# Side-chain chemistry at a minibinder's interface with an integron cassette protein

The starting design is a helical minibinder of 84 residues that lies across a bacterial integron gene cassette protein.

Target sequence: MSEYKFTQYFENDVLLKRPYLKKEWCIRVIQNPLKCEPQENNRFRFWGIIPEFDNKILRVITLENKTTIHNAFPDRRFKL

Starting design: SAFAKYLYNKLLYLLEQDRPDEFDVFKLMNSLGVEVEDDEEEEEQEDQEQQQLEQLDENSPAYREIRKRRTLRVIEKFYKKLAQ

Co-folded model of the target and the binder:
Amino acid sequence: MSEYKFTQYFENDVLLKRPYLKKEWCIRVIQNPLKCEPQENNRFRFWGIIPEFDNKILRVITLENKTTIHNAFPDRRFKL
Amino acid sequence: SAFAKYLYNKLLYLLEQDRPDEFDVFKLMNSLGVEVEDDEEEEEQEDQEQQQLEQLDENSPAYREIRKRRTLRVIEKFYKKLAQ
Repeated sequence: MSEYKFTQYFENDVLLKRPYLKKEWCIRVIQNPLKCEPQENNRFRFWGIIPEFDNKILRVITLENKTTIHNAFPDRRFKL
Repeated sequence: SAFAKYLYNKLLYLLEQDRPDEFDVFKLMNSLGVEVEDDEEEEEQEDQEQQQLEQLDENSPAYREIRKRRTLRVIEKFYKKLAQ
């Protein structure tokens, strides 16, 4: 079974800045994204809707393996 | 809003001393029950800045400058919320 991991930055910094975030939301977005594309520094970014978070779109950033979550934040400007 | 002005000036003074980082300000905001919304452009900018920080030496001037800039942004958002 795939294992999802979270970086120290996510655990200590991102969750402190955005205490409303749930780790399960990030995993869900990665598993069934609206969009996925590469970004700088060998990372990937994913977008997905979170129904229990007022249907907001969450951007999730992973390391190169697409399973280690590094950052996440609401992205109110995302358009398909 | 004398309290808000006092706190703002105190935080700016401490920032000149390299004392508070942005997480110190977030902890203070959380303890006071103050919530602020991030601008979408700021969230994008912060992610880009974080990628830069991860490639810089923690002792470099560039690292320090980015960290100070992020802290100042949090202080200003905190002040705007308190002043309302």

The binder's second helix rests against the target's Asp13, Leu16 and Lys17. An acidic loop then leads into the third helix, which runs from the target's Arg76 and Arg77, across strands bearing Phe73, Asn71 and Arg59, to its Arg43 and Asn41. All structures and effects described here are computed predictions, plausible but untested by experiment.

Each round makes substitutions in the template, the best binder so far, and is judged against it.

## The second helix, the loop and the middle of the third helix

Round 1 introduces N30A at an asparagine that only grazes the target's Leu16. The substitution is predicted to be harmless, with no benefit either, and the template stands. Alanine makes no lasting contact, and the amide probably had little to lose.

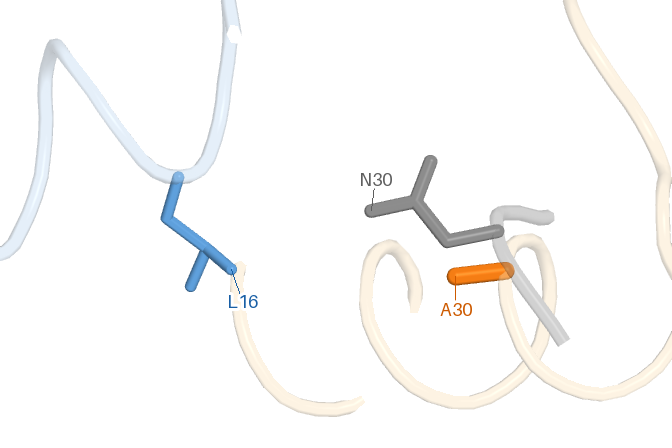
N30A beside the target's Leu16, with the old side chain in gray, the new one in orange and target residues in blue. The close-ups each come from a single predicted structure, whose polar contacts are dashed; the text counts only contacts that most of the models share.

In round 2, E44Q/Q50D replaces a glutamate paired with the target's Arg59 and a glutamine lying against its Tyr9. This variant is predicted to bind far more weakly and is discarded. It has no reliable bound arrangement from which to read contacts. Removing a salt bridge and adding a charge beside an aromatic ring could each be costly.

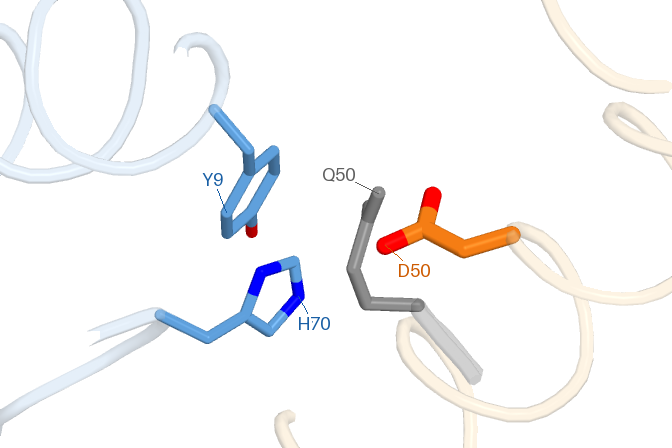
Q50D with the target's Tyr9 and His70.

Round 3 applies K27L to a lysine resting on the target's Leu16. Predicted binding is essentially unchanged, so lysine stays. Although hydrophobic, the leucine only brushes Leu16, while the binder's Asp38 picks up a salt bridge to the target's Arg18. Neither shift seems to matter much.

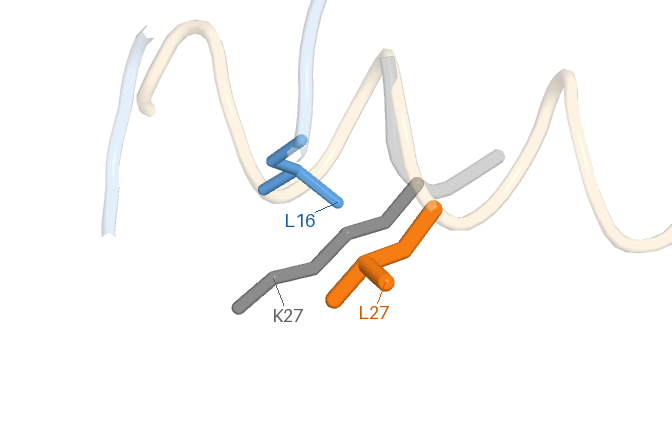
K27L with the target's Leu16.

D39Y, in round 4, removes a loop aspartate that forms a salt bridge with the target's Arg77. It is predicted to be neutral and is not adopted. Tyrosine makes glancing contact with the target's Arg76, and the binder's Lys27 slips off Leu16. The lost bridge may be redundant, since the binder's Glu41 also pairs with Arg77.

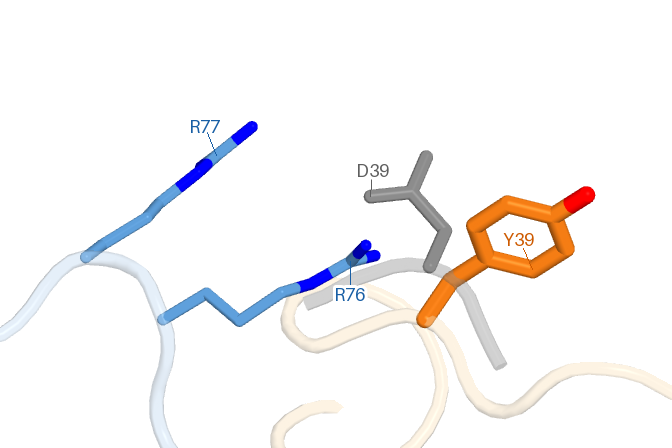
D39Y with the target's Arg76 and Arg77.

Round 5 makes Q50E alone, at the glutamine against the target's Tyr9. The substitution is predicted to impair binding, and glutamine is retained. Again no dependable pose emerges. Because glutamate is nearly the same shape as glutamine, its charge is the likely problem, perhaps because it adds to an already acidic helix face. Aspartate may have suffered similarly in round 2.

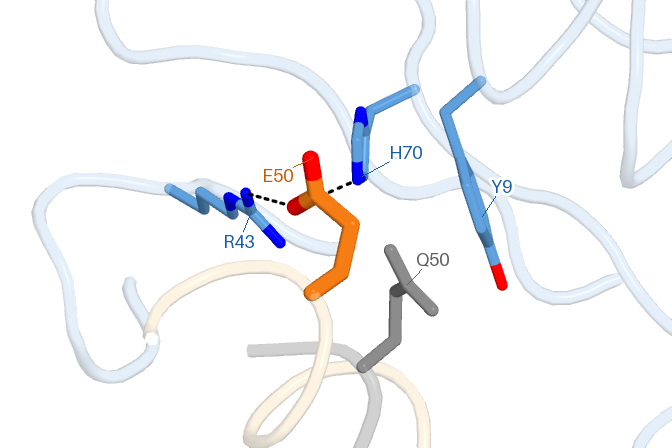
Q50E with the target's Tyr9, Arg43 and His70.

## Along the third helix and beside Leu16

Round 6 tests E43L, where the binder's glutamate lies on the target's Phe73. The variant is predicted to bind more tightly and becomes the template. Leucine contacts the target's Arg18, Phe73 and Pro74, and the binder's Glu40 also settles against Pro74. An aromatic ring, a proline and the aliphatic stem of an arginine form a largely nonpolar patch, which plausibly suits leucine better than a carboxylate that made no salt bridge.

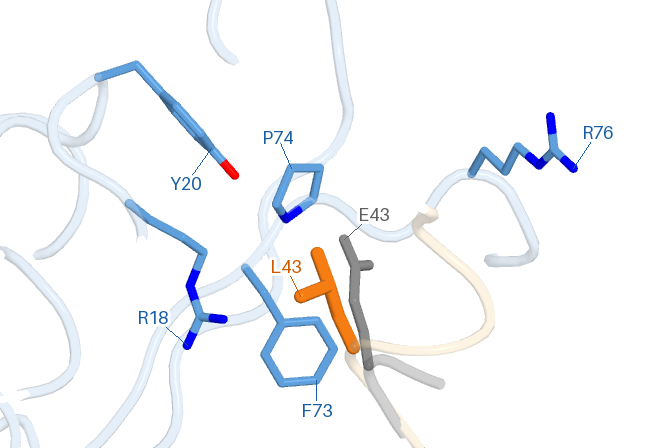
E43L among the target's Arg18, Tyr20, Phe73, Pro74 and Arg76.

In round 7, Q55L replaces a glutamine hydrogen-bonded to the target's Asn41. No appreciable change in binding is predicted, and glutamine remains. Leucine scarcely reaches Asn41, which suggests that this bond at the edge of the interface is dispensable.

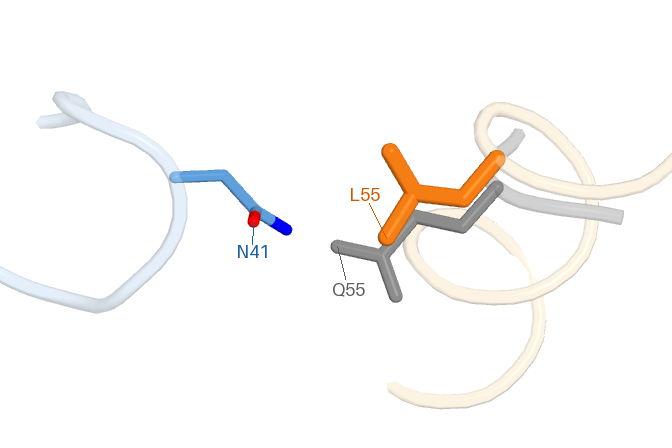
Q55L with the target's Asn41.

Round 8 returns with N30W to the asparagine skimming the target's Leu16. The larger residue is predicted to be harmless but unhelpful, and is not kept. Tryptophan does pack against Leu16, while the binder's Leu43 loses touch with the target's Pro74. With both alanine and tryptophan tolerated, size appears unimportant here.

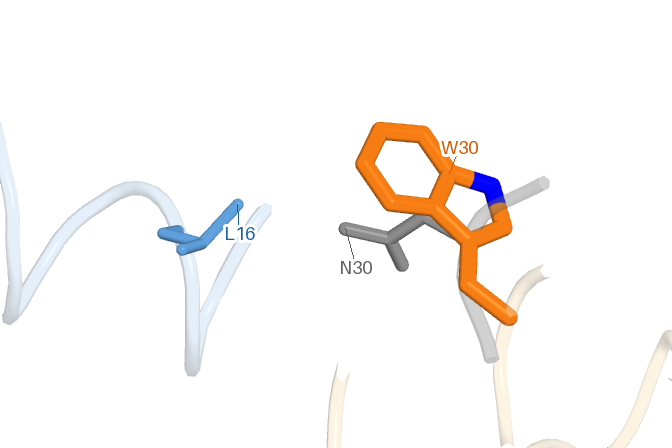
N30W with the target's Leu16.

Round 9 makes D47Q at an aspartate that hydrogen-bonds to the target's Asn71 and lies against its Phe73. Binding is predicted to weaken, so aspartate stays. Glutamine contacts the target's Ile61 and Phe73 but lacks the Asn71 bond. The binder's Gln51 also loses its bond to the target's Asn41, and Glu41 and Glu44 pack less against their arginine partners. The longer side chain may disturb the seating of the whole helix.

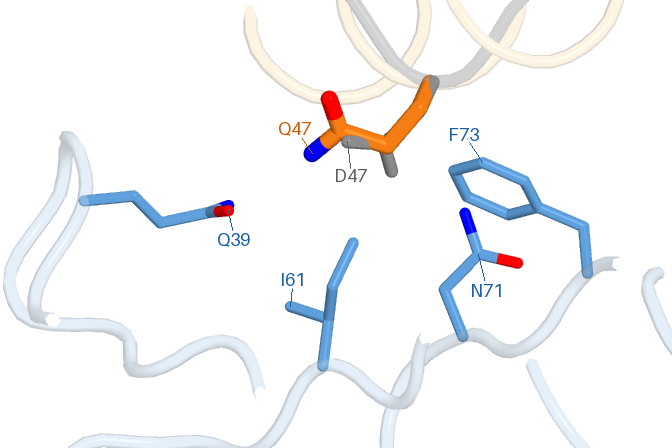
D47Q with the target's Gln39, Ile61, Asn71 and Phe73.

In round 10, E46D/E54D shortens two glutamates, the first paired with the target's Lys17 and Arg18, the second with its Arg43 and His70. The pair is predicted to leave binding about the same and is set aside. Both aspartates keep those partners, although packing against the target's Pro74 and Arg59 is lost elsewhere. Charge seems to count for more than reach in this variant.

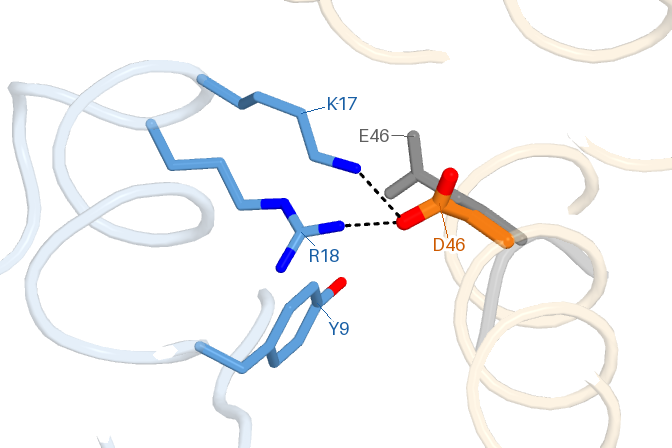
E46D with the target's Tyr9, Lys17 and Arg18.

Round 11 shortens another glutamate with E44D, at a position that both packs and pairs with the target's Arg59. This is predicted to be harmless, and the template is unchanged. Aspartate gives up the packing but preserves the salt bridge, probably the more useful interaction.

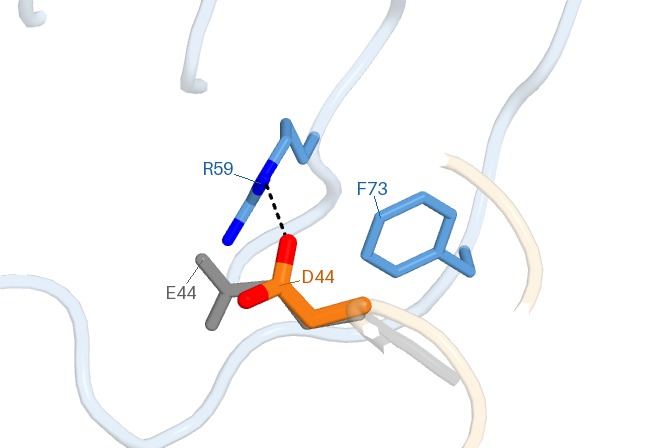
E44D with the target's Arg59 and Phe73.

## Around the target's Asp13, Lys17 and Arg77

F23R, in round 12, replaces a phenylalanine lying across the target's Asp13, Leu16 and Lys17. It is predicted to improve binding greatly and is carried forward. Arginine still packs against Asp13 and Leu16, and adds a salt bridge to Asp13. Its long stem can probably do much of the ring's work, while its charged tip complements a carboxylate that phenylalanine could only cover.

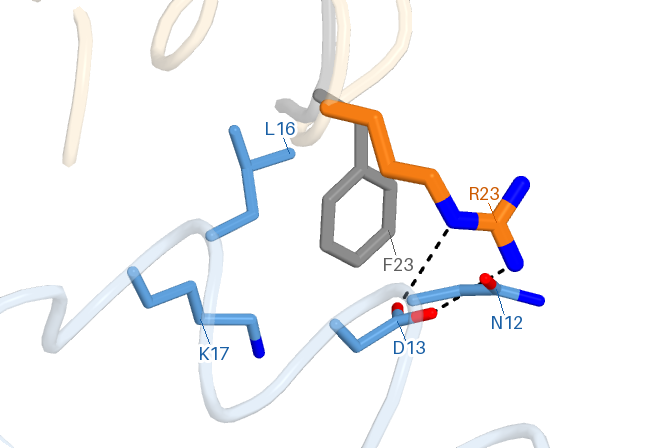
F23R with the target's Asn12, Asp13, Leu16 and Lys17.

Round 13 combines R23F/E46Q, removing the arginine paired with the target's Asp13 and the glutamate paired with its Lys17 and Arg18. A large loss of binding is predicted, and the variant is dropped. Phenylalanine resumes its earlier contacts, whereas glutamine only grazes Arg18. Undoing round 12 could explain the loss by itself, so the cost of neutralizing position 46 remains unknown.

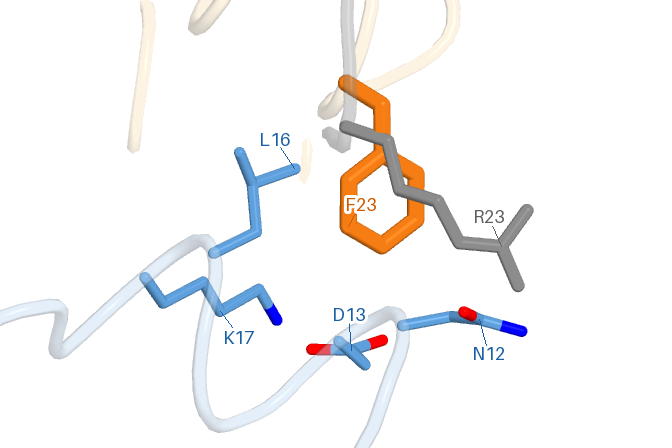
R23F with the target's Asn12, Asp13, Leu16 and Lys17.

Round 14 makes D39S at the loop aspartate, which has no persistent target contact in this template. The substitution is predicted to make no real difference and is not retained. Serine also stays clear of the target, consistent with the tolerance seen for tyrosine.

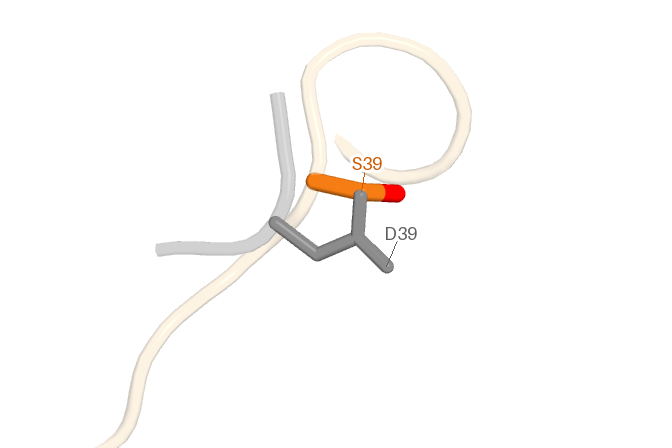
D39S, with no target residue near enough to be drawn.

In round 15, E41F/R70D changes a glutamate paired with the target's Arg77 and a fourth-helix arginine close to the like charge of its Lys17. Predicted binding holds level, and the template is kept. Phenylalanine makes only light contact with Arg77, and aspartate finds no partner. The binder's Arg67 now approaches Lys17 instead. Either both changes matter little or their effects cancel.

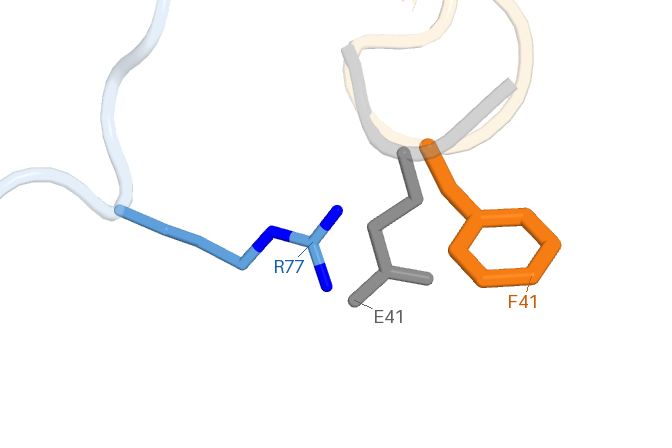
E41F with the target's Arg77.

## The Phe73 surface and the Leu16–Lys17 patch

Round 16 tests E40D/L43Q. The glutamate packs against the target's Pro74 and Arg76, forming a salt bridge and a backbone hydrogen bond with the latter, and the leucine covers its Arg18 and Phe73. The pair is predicted to be severely harmful and is rejected. Aspartate shifts its salt bridge to the target's Arg77 and comes near the like-charged Asp75, while glutamine keeps only Phe73. The binder's Glu41 and Glu46 lose their bridges to Arg77 and Lys17, respectively. A polar residue at 43 probably forfeits the gain of round 6, but the shorter acid may contribute too.

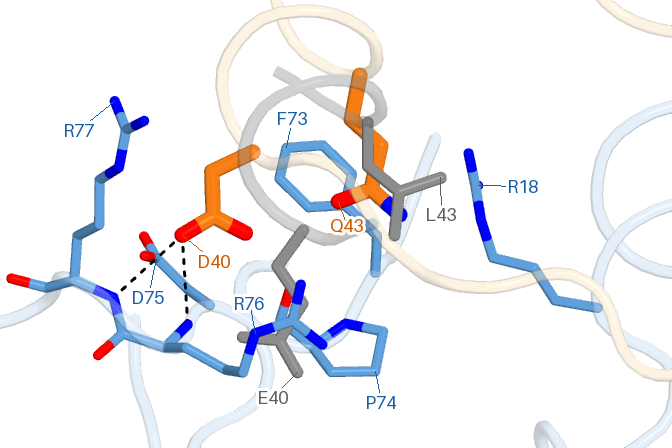
E40D/L43Q with the target's Arg18, Phe73, Pro74, Asp75, Arg76 and Arg77.

F26M, in round 17, replaces a phenylalanine resting on the target's Leu16 and Lys17. The variant is predicted to bind more weakly and is not kept. Methionine touches the same residues, so the contacts do not explain the loss. A flat, rigid ring may simply fit better than a flexible chain.

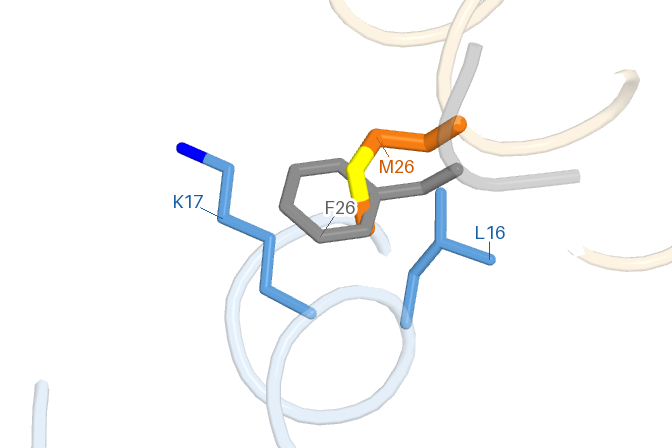
F26M with the target's Leu16 and Lys17.

Round 18 makes F26Y/R73G, changing the same ring over the target's Leu16 and Lys17 along with a fourth-helix arginine that has no steady contact. Together they are predicted to improve binding, and both enter the template. Tyrosine keeps the ring's partners, and glycine makes no lasting contact. The binder's Asn30 gains a hydrogen bond to the backbone of Leu16, while Glu40 loses its salt bridge to the target's Arg76. These shifts offer no clear explanation, and neither substitution can be credited alone.

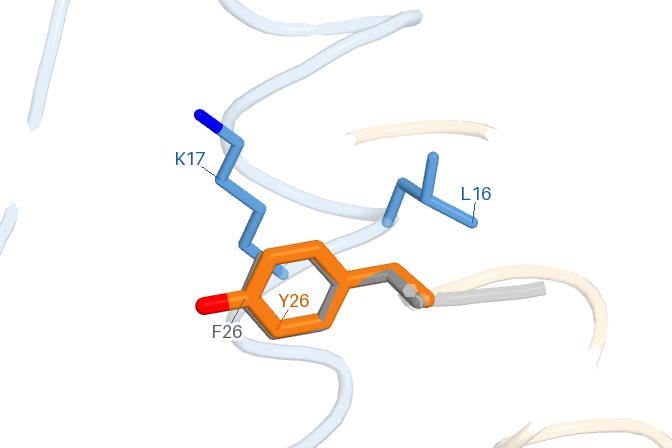
F26Y with the target's Leu16 and Lys17.

In round 19, E46D/D47L alters the glutamate paired with the target's Lys17 and Arg18 and the aspartate that bonds to its Asn71 and touches Phe73. This is predicted to impair binding greatly, and the template stands. Leucine keeps Phe73 but cannot form the Asn71 bond, Asp46 has no stable partner, and the binder's Leu43 leaves Arg18. Since E46D was tolerated in round 10 and D47Q was not in round 9, D47L is the likelier cause, though it is not isolated.

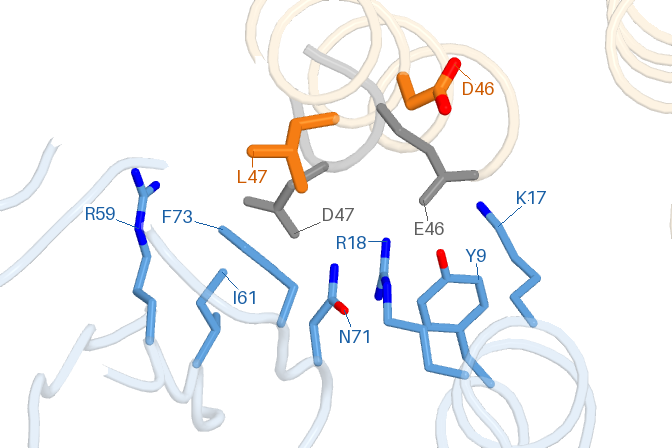
E46D/D47L with the target's Tyr9, Lys17, Arg18, Arg59, Ile61, Asn71 and Phe73.

## What the target favors

The best design overall carries F23R/F26Y/E43L/R73G and is predicted to bind far more tightly than the starting design, with a confidently modelled interface.

Final design: SAFAKYLYNKLLYLLEQDRPDERDVYKLMNSLGVEVEDDEEELEQEDQEQQQLEQLDENSPAYREIRKRRTLGVIEKFYKKLAQ

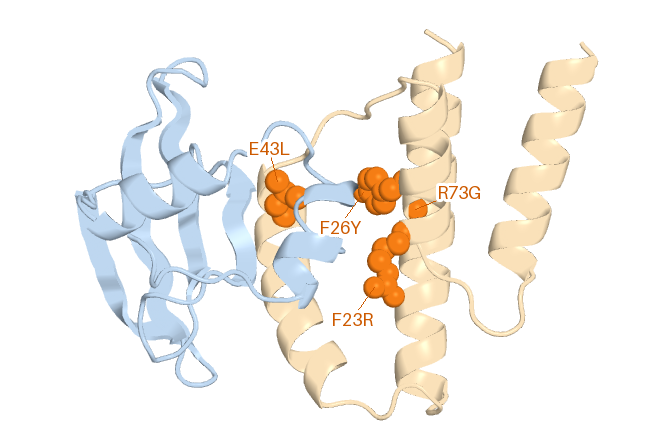
The final complex, with the target in pale blue, the binder in pale orange and side chains that differ from the start as orange spheres.

On the binder's second helix, the predictions favor arginine at 23 to pair with the target's Asp13, and an aromatic ring at 26 over its Leu16 and Lys17. On the third helix, they favor leucine at 43 against the target's Arg18 and Phe73, aspartate at 47 for its Asn71, and neutral glutamine at 50 beside its Tyr9. Acids at binder positions 40, 44, 46 and 54 face the target's basic residues and seem worth keeping, though their individual value is unresolved. Binder positions 27, 30, 39 and 55 tolerate the replacements tried.

The predictions argue against an acid at 50, methionine at 26, glutamine or leucine at 47, and shortening Glu40 while making position 43 polar. Although much of this target surface is basic, it appears to reward charge matched to each local partner, with nonpolar packing where the surface supports it.